Editing a nanobody against a DUF4249 family protein

Target, a DUF4249 family protein: MKKFLEILLITTMLLFFSLSCREEVIEPNIFVENVNDPVQLNERNSYTFLLNANSFSMDLTVFPFINSSRSRISVTLIDYQAGYAKLTIQDYDNRERYTYFAAEDISLYTDIIDGYIPESVIIRTEDFSGKIKIELRKSL

Starting nanobody: EVQLVESGGGLVQAGGSLGLSCSASGLTVSDAYMGWYRQAPGKQREFVARIIWDDFTNYADTVKGRFTISRDNAKNTVYLQMNSLKPEDTAVYYCSSRTPYPGEYWGQGTLVTVSS

Folding the sequences together gives this model.
């Protein structure tokens, strides 16, 4: 238990360096309270995006740090009311290799991304209202 | 404060070999996506090769089997070994880096000319 708390403190310091362990974390649904203020955690082999949205439109590109051609995407959406969220994953040639469209409550959607390294993840919302979690992790 | 400095560019005959180096400061190459891009005259910059932590690599299809990216963590340096060079490989070669947090850095470039 004490080492787990120390690891948790170390993860908050990763804003400067990629010092985190390469552990894959499977978490229960976690949602942020701040409205229209997305939270991102971009670690070795683990990217998490959290948004509590109220009529929110955004366009975000992130470069996950995954050292594998096999990964897992997970999407959870609760309290859906309006609009949509769209997830696109591109490879190094900017080819769209994966697209997911979220516009309803989703208890847990998962899928395997295989055969390419996710180079960029593009998250777009359009007049979106709901609480969404998107995860991209290296697959075991 | 991140600096990437390329070296090793020059003139080489087709079929020859050339090694490029990228010396980094202000970041640790083993903790970053380190890569090489190239830009031929009048063309868009294109991806060549990348190495990330645990020495995992990937290459553009046009260079697979001919180019090898590697790194020396003690020297904080990334290399691109280019073999079986073709005139189409003529370009300015740029070292690049990305970290898990937002940030993309580029070197000044080094010119590689492959003559017939």
């Amino acid at each position: 238990m004490k080492k787990f708390l120390e690891i948790l403190l170390i993860t908050t310091m990763l804003l400067f360096f990629s010092l985190s362990c390469r552990e894959e974390v499977i978490e229960p649904n976690i949602f942020v309270e701040n409205v229209n203020d997305p939270v991102q955690l971009n670690e070795r082999n683990s990217y998490t995006f959290l948004l509590n949205a109220n009529s929110f439109s955004m366009d975000l590109t992130v470069f996950p740090f995954i050292n594998s051609s096999r990964s897992r995407i997970s999407v959870t959406l609760i309290d859906y009311q309006a609009g949509y969220a769209k997830l696109t994953i591109q490879d190094y040639d900017n080819r769209e290799r994966y697209t997911y469209f979220a516009a309803e409550d989703i208890s847990l959607y998962t899928d395997i991304i295989d055969g390419y390294i996710p180079e960029s993840v593009i998250i777009r919302t359009e007049d979106f209202s709901g609480k969404i979690k998107i995860e991209l992790r290296k697959s075991l | 404060e991140v600096q990437l400095v390329e070296s090793g560019g020059g003139l080489v005959q087709a079929g020859g070999s050339l090694g490029l180096s990228c010396s980094a400061s202000g970041l640790t190459v083993s903790d970053a996506y380190m890569g090489w891009y190239r830009q031929a005259p009048g063309k868009q910059r294109e991806f060549v090769a990348r190495i990330i932590w645990d020495d995992f690599t990937n290459y553009a299809d046009t260079v697979k089997g001919r180019f090898t990216i590697s790194r020396d963590n003690a020297k904080n340096t990334v290399y691109l070994q280019m073999n079986s060079l073709k005139p189409e490989d003529t370009a300015v070669y740029y070292c690049s880096s990305r970290t898990p947090y937002p940030g993309e850095y580029w070197g000044q470039g080094t010119l590689v000319t492959v003559s017939s």

The target site combines strand residues Asn42, Glu43 and Glu119 with loop residues Arg44, Asn45, Phe63 through Asn67, Tyr92, Asp93 and Ile117. At the start, binder Asp31 forms a salt bridge with target Arg44, while binder Arg50 and Arg98 both pair with target Glu119. Most other contacts involve side-chain packing. Numbering runs sequentially along each chain and follows no antibody scheme.

All structures and binding effects described here are computed, and none has been measured.

Problem: Is W53N, in the binder's CDR2, worth making?

Solution: Probably not; binding is predicted to fall. Binder Trp53 lies against target Arg44, Asn45, Phe65 and Asn67, whereas the asparagine variant cannot be placed reliably. A small amide probably cannot cover the surface that the broad ring does. Trp53 stays.

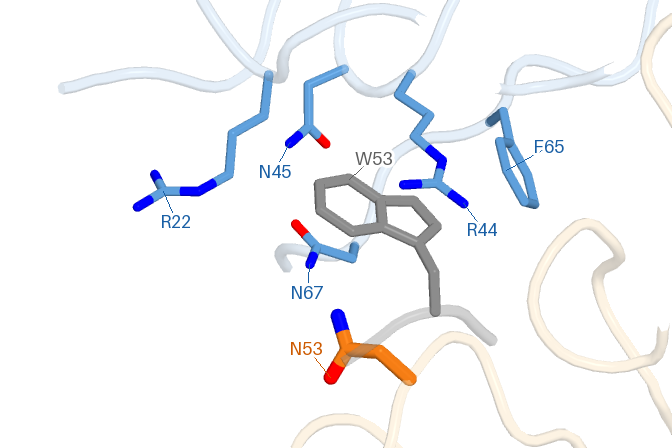
W53N overlaid on the earlier pose near target Arg44, Asn45, Phe65 and Asn67, with the old side chain gray, the new one orange and target residues blue. These views use one predicted model apiece and draw its polar contacts as dashes; only those that persist from model to model count as bonds in the text.

Problem: Is I52K, in CDR2, good or bad for binding?

Solution: Bad, by prediction. Binder Ile52 rests against target Asn67, and with lysine there the binding arrangement becomes uncertain. A long, charged side chain may be a poor fit where a compact hydrocarbon sits. The edit is dropped.

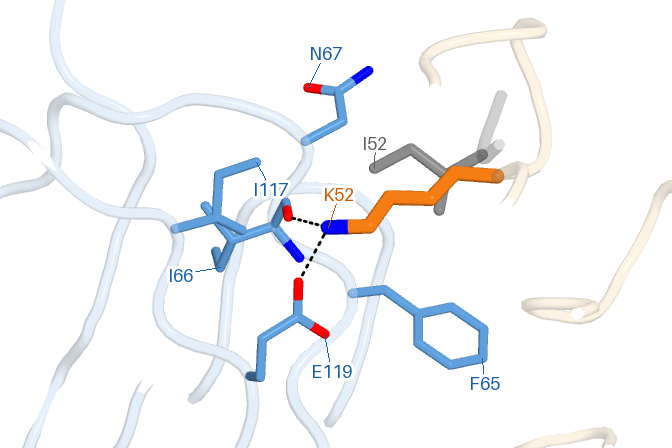
I52K with target Phe65, Ile66, Asn67, Ile117 and Glu119.

Problem: Predict the effect of R98P, in CDR3, on complex formation.

Solution: Complex formation is predicted to be disfavoured. Binder Arg98 touches target Phe63 and pairs with Glu119, but the variant has no dependable placement. Proline removes the charge and restricts the backbone, and either could matter. The starting sequence remains the working design.

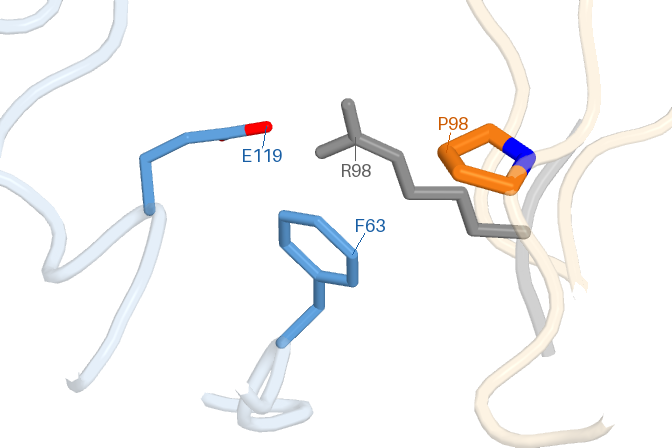
R98P overlaid on the earlier pose beside target Phe63 and Glu119.

Problem: Consider R50I in CDR2. Is it worth it?

Solution: Probably, yes. A gain in binding is predicted. Binder position 50 gives up its salt bridge to target Glu119 and instead packs against target Tyr92. Binder Tyr33 also gains packing and a hydrogen bond with that tyrosine. With binder Arg98 still available to Glu119, nonpolar contact with the ring seems more useful than another positive charge. R50I enters the working design.

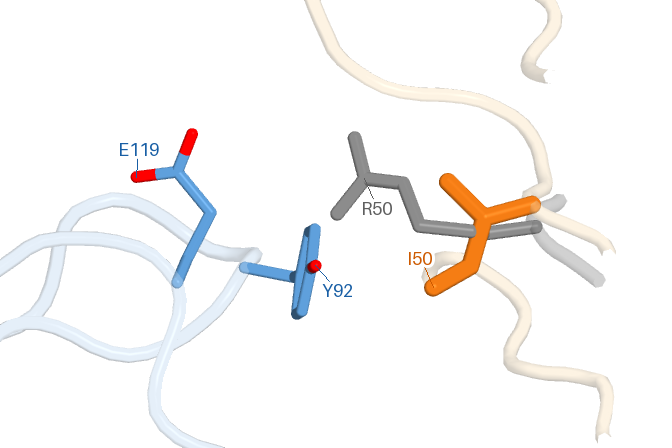
R50I with target Tyr92 and Glu119.

Problem: Taken together, are D31I in CDR1, D54H in CDR2 and R98N in CDR3 good or bad for binding?

Solution: Bad, with a large predicted loss. Binder Asp31 and Arg98 supply the charges that pair with target Arg44 and Glu119, respectively, while binder Asp54 only grazes target Asn67. The variant yields no trustworthy model of the complex. Losing the charge pairs is a plausible cause, but no single edit can be blamed. None is kept.

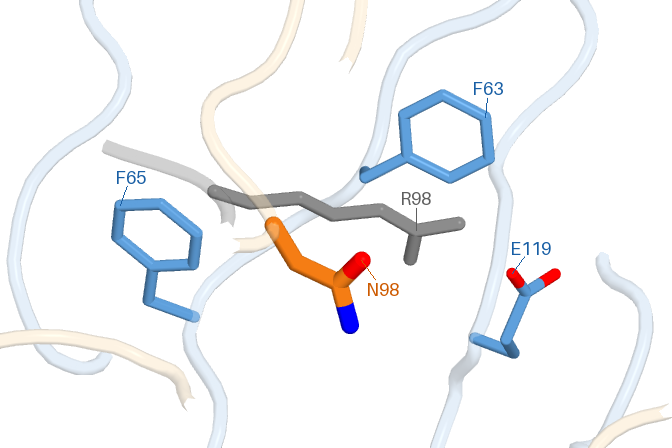
R98N overlaid on the earlier pose near target Phe63, Phe65 and Glu119.

Problem: What does Y101E, in CDR3, do to complex formation?

Solution: It is predicted to leave complex formation about the same. Neither tyrosine nor glutamate holds a lasting contact with the target here, which may explain the tolerance. Other contacts shift: for example, binder Tyr33 leaves target Tyr92 and hydrogen bonds to the backbone of target Ile66. The working design retains Tyr101.

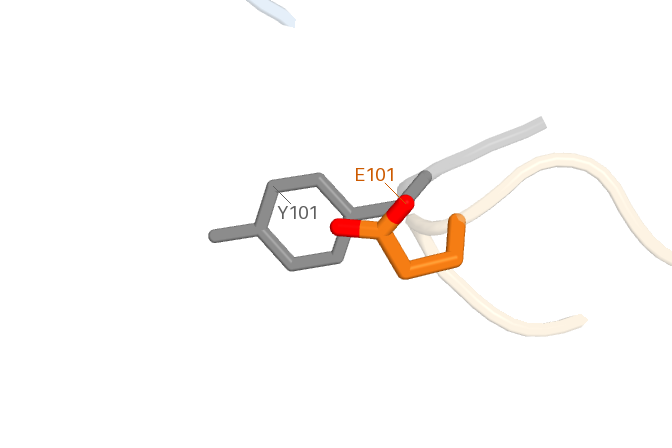
Y101E, with no target residue near enough to draw.

Problem: Would R98I, in CDR3, be worth making?

Solution: Probably not; binding is predicted to fall sharply. Arginine's contacts with target Phe63 and Glu119 give way to an uncertain pose. Since binder Arg50 is already gone, this edit removes the remaining salt-bridge partner of Glu119, a likely reason for the size of the loss. Arg98 stays.

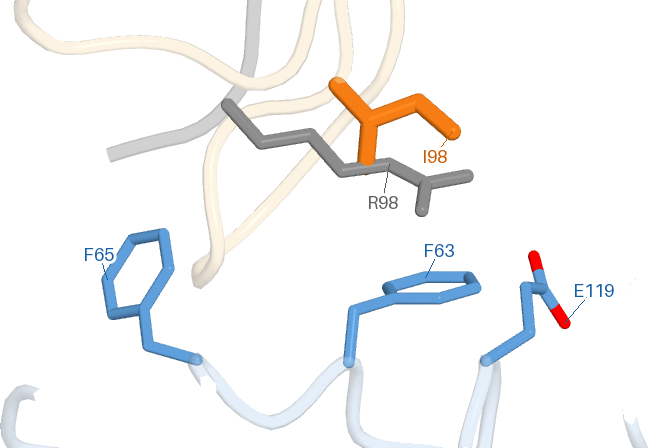
R98I with target Phe63, Phe65 and Glu119.

Problem: Good or bad for binding: Y33R in CDR1?

Solution: Good, according to the prediction. Like the tyrosine, binder Arg33 lies against target Phe65 and Tyr92. It also forms a salt bridge with target Glu119 and hydrogen bonds to the target backbone at Pro64 and Glu119. Elsewhere, binder Asp54 gains a hydrogen bond to target Asn67, and binder Trp53 loses touch with target Asn45. Arginine appears to suit this spot because its long stem packs against rings while its tip reaches the acid. Y33R is carried forward.

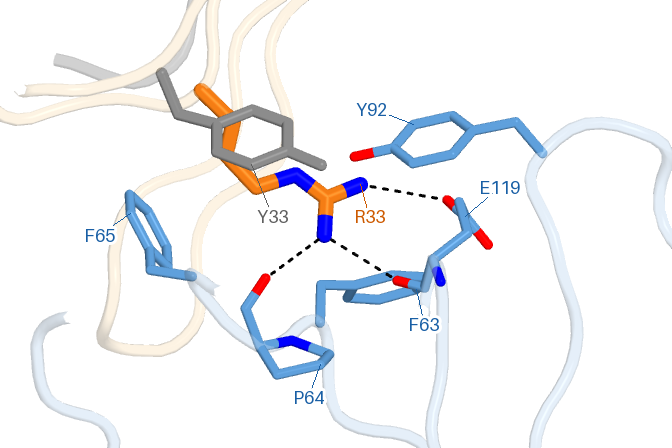
Y33R with target Phe63, Pro64, Phe65, Tyr92 and Glu119.

Problem: Predict how I52L, in CDR2, affects complex formation.

Solution: Complex formation is predicted to be favoured. Both isomers touch target Asn67, so the direct contact does not explain the gain. However, binder Arg33 now reaches target Phe63 and binder Trp53 regains target Asn45, suggesting that leucine's different branching lets its neighbours settle better. I52L joins the working design.

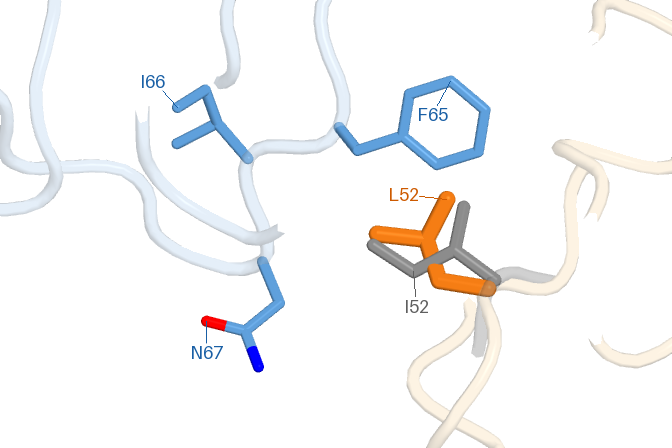
I52L with target Phe65, Ile66 and Asn67.

Problem: Is W53H, in CDR2, worth adopting?

Solution: Not for binding; little change is expected. Histidine preserves tryptophan's packing against target Arg44, Phe65 and Asn67, and hydrogen bonds to target Asn45 and Asn67. Binder Ser30 gains a backbone hydrogen bond to target Arg44, but binder Arg33 loses target Phe63 and binder Asp54 loses its bond to Asn67. These changes seem to cancel. Histidine's flat ring may be why it is tolerated where asparagine is not. The working design keeps Trp53.

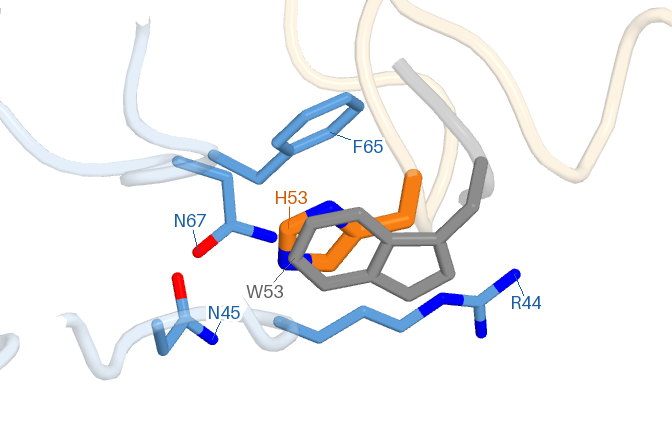
W53H with target Arg44, Asn45, Phe65 and Asn67.

Problem: Is A32M, in CDR1, good or bad for binding?

Solution: Neither, as modelled. Binder Ala32 only brushes target Phe65, and the longer methionine does no more, so the added bulk apparently finds nothing to engage. The edit is left out.

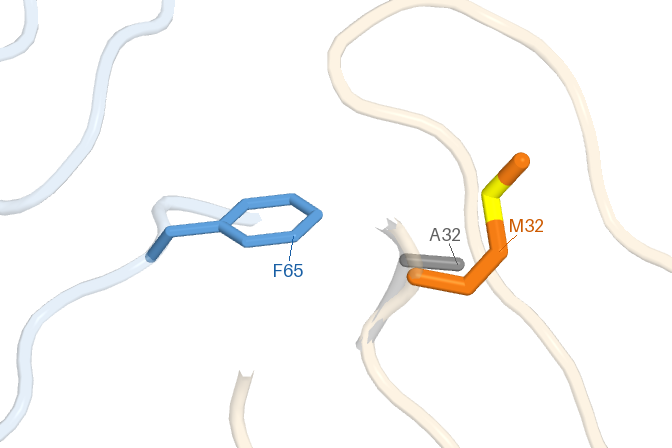
A32M with target Phe65.

Problem: Predict the outcome of A32P, at the same position, for complex formation.

Solution: Complex formation is predicted to be essentially unaffected. Proline, like alanine, makes only glancing contact with target Phe65. Binder Asp31 loses its salt bridge to target Arg44, and binder Arg33 loses a hydrogen bond to target Tyr92. The contacts do not explain why this costs so little. Ala32 stays.

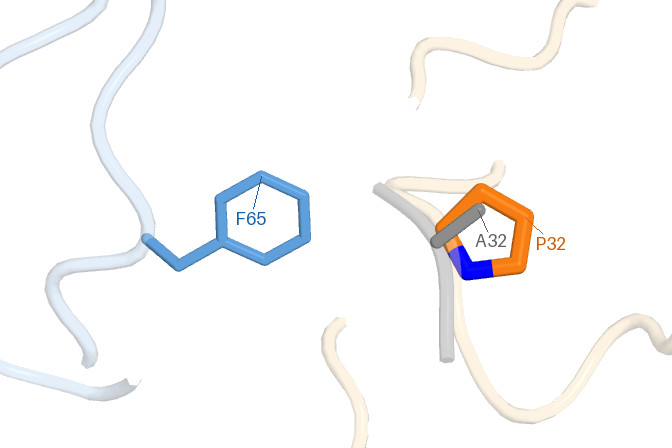
A32P with target Phe65.

Problem: Consider W53H and F56V together in CDR2. Are they worth it?

Solution: Probably, yes; stronger binding is predicted. Binder His53 again hydrogen bonds to target Asn45 and Asn67, with the same shifts at binder Ser30, Arg33 and Asp54. The smaller Val56 keeps phenylalanine's contact with target Asn67 but gives up target Ile117, which binder Leu52 now reaches. Because W53H alone is neutral on the same working design, the gain points to F56V or to the pairing, perhaps through a less crowded loop. Both edits are kept.

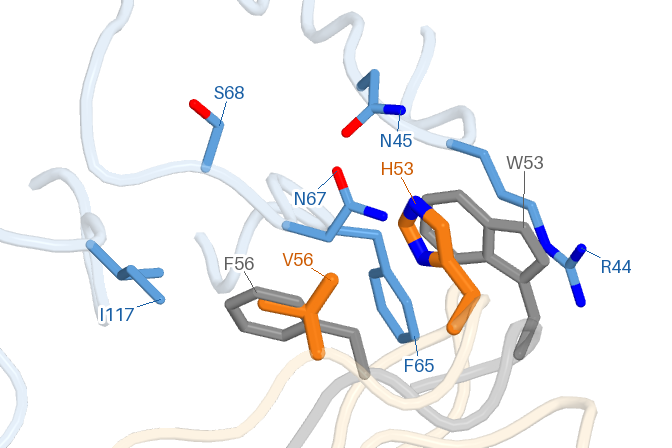
W53H and F56V with target Arg44, Asn45, Phe65, Asn67, Ser68 and Ile117.

Problem: Good or bad for binding: R98I, P100L and P102G together in CDR3?

Solution: Good; binding is predicted to improve. By now binder Arg98 touches target Phe63 without a salt bridge, and isoleucine preserves that contact. Binder Leu100 reaches target Asn42 and Glu43 as well as Phe65, which the proline already touches. Binder position 102 has no persistent contact before or after. R98I is probably tolerable here because binder Arg33 now pairs with target Glu119. Leucine's wider reach may help, but the edits' contributions cannot be separated. All three enter the working design.

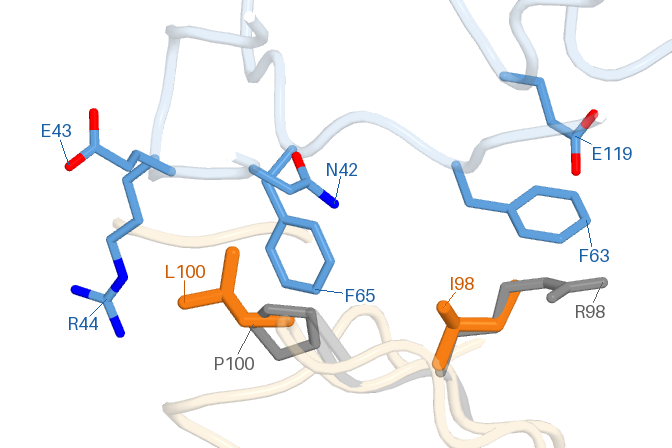
P100L and R98I with target Asn42, Glu43, Phe63, Phe65 and Glu119.

Problem: Predict the combined effect of L52I and H53L, in CDR2, on complex formation.

Solution: Complex formation is predicted to be disfavoured. Both binder positions keep their packing partners, but leucine cannot make histidine's side-chain hydrogen bonds to target Asn45 and Asn67. Binder Ser30 loses its bond to target Arg44 and binder Leu100 loses target Asn42, although binder Asp54 regains its bond to Asn67. The missing polar ring may matter, but L52I also reverses a favourable edit, so either could contribute. Neither is kept.

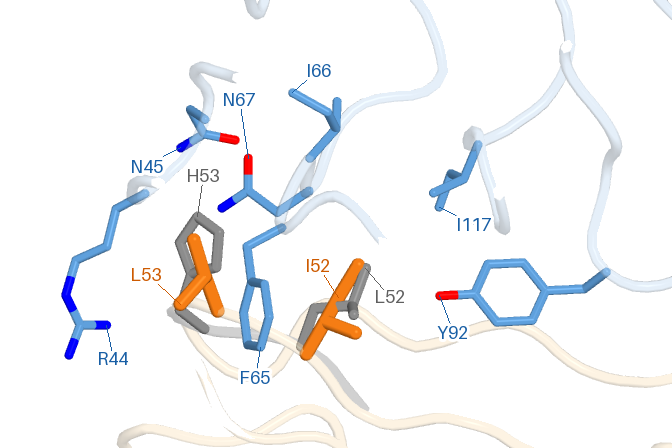
H53L and L52I with target Arg44, Asn45, Phe65, Asn67 and Ile117.

The best design overall carries Y33R, R50I, I52L, W53H, F56V, R98I, P100L and P102G. Its predicted binding is far better than that of the start, and its interface is modelled with confidence.

Final nanobody: EVQLVESGGGLVQAGGSLGLSCSASGLTVSDARMGWYRQAPGKQREFVAIILHDDVTNYADTVKGRFTISRDNAKNTVYLQMNSLKPEDTAVYYCSSITLYGGEYWGQGTLVTVSS

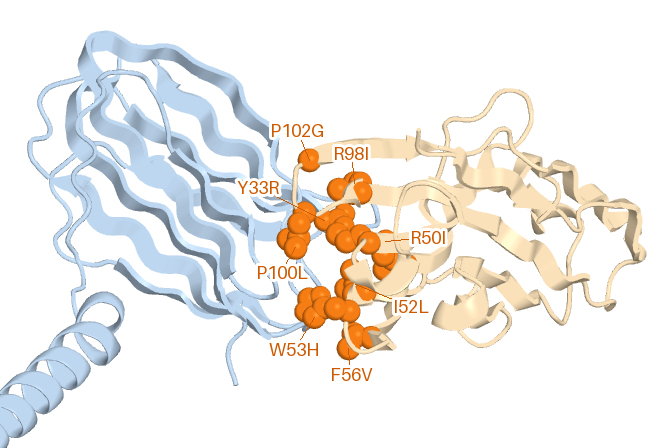
The whole final complex, with the target pale blue, the binder pale orange and side chains that differ from the start as orange spheres.

For this target, the predictions favour a binder that offers Glu119 a positive partner. Arginine at binder position 33 does so while lying against target Phe65 and Tyr92. Around it they favour nonpolar packing: binder Phe47 and Ile50 on target Tyr92, binder Leu52 on target Asn67 and Ile117, and a compact valine at binder position 56. Binder Ile98 and Leu100, supported only as part of a set with Gly102, cover target Phe63, Phe65, Asn42 and Glu43. Binder position 53 does best with a ring, and histidine there adds hydrogen bonds to target Asn45 and Asn67. Binder Ser30 and Asp31 engage target Arg44, though the salt bridge seems dispensable.

The predictions argue against lysine at binder position 52, against giving up the ring at 53, and against removing Arg98 before another residue takes over its pairing with target Glu119. The edits tried at binder positions 32 and 101 bring no predicted benefit.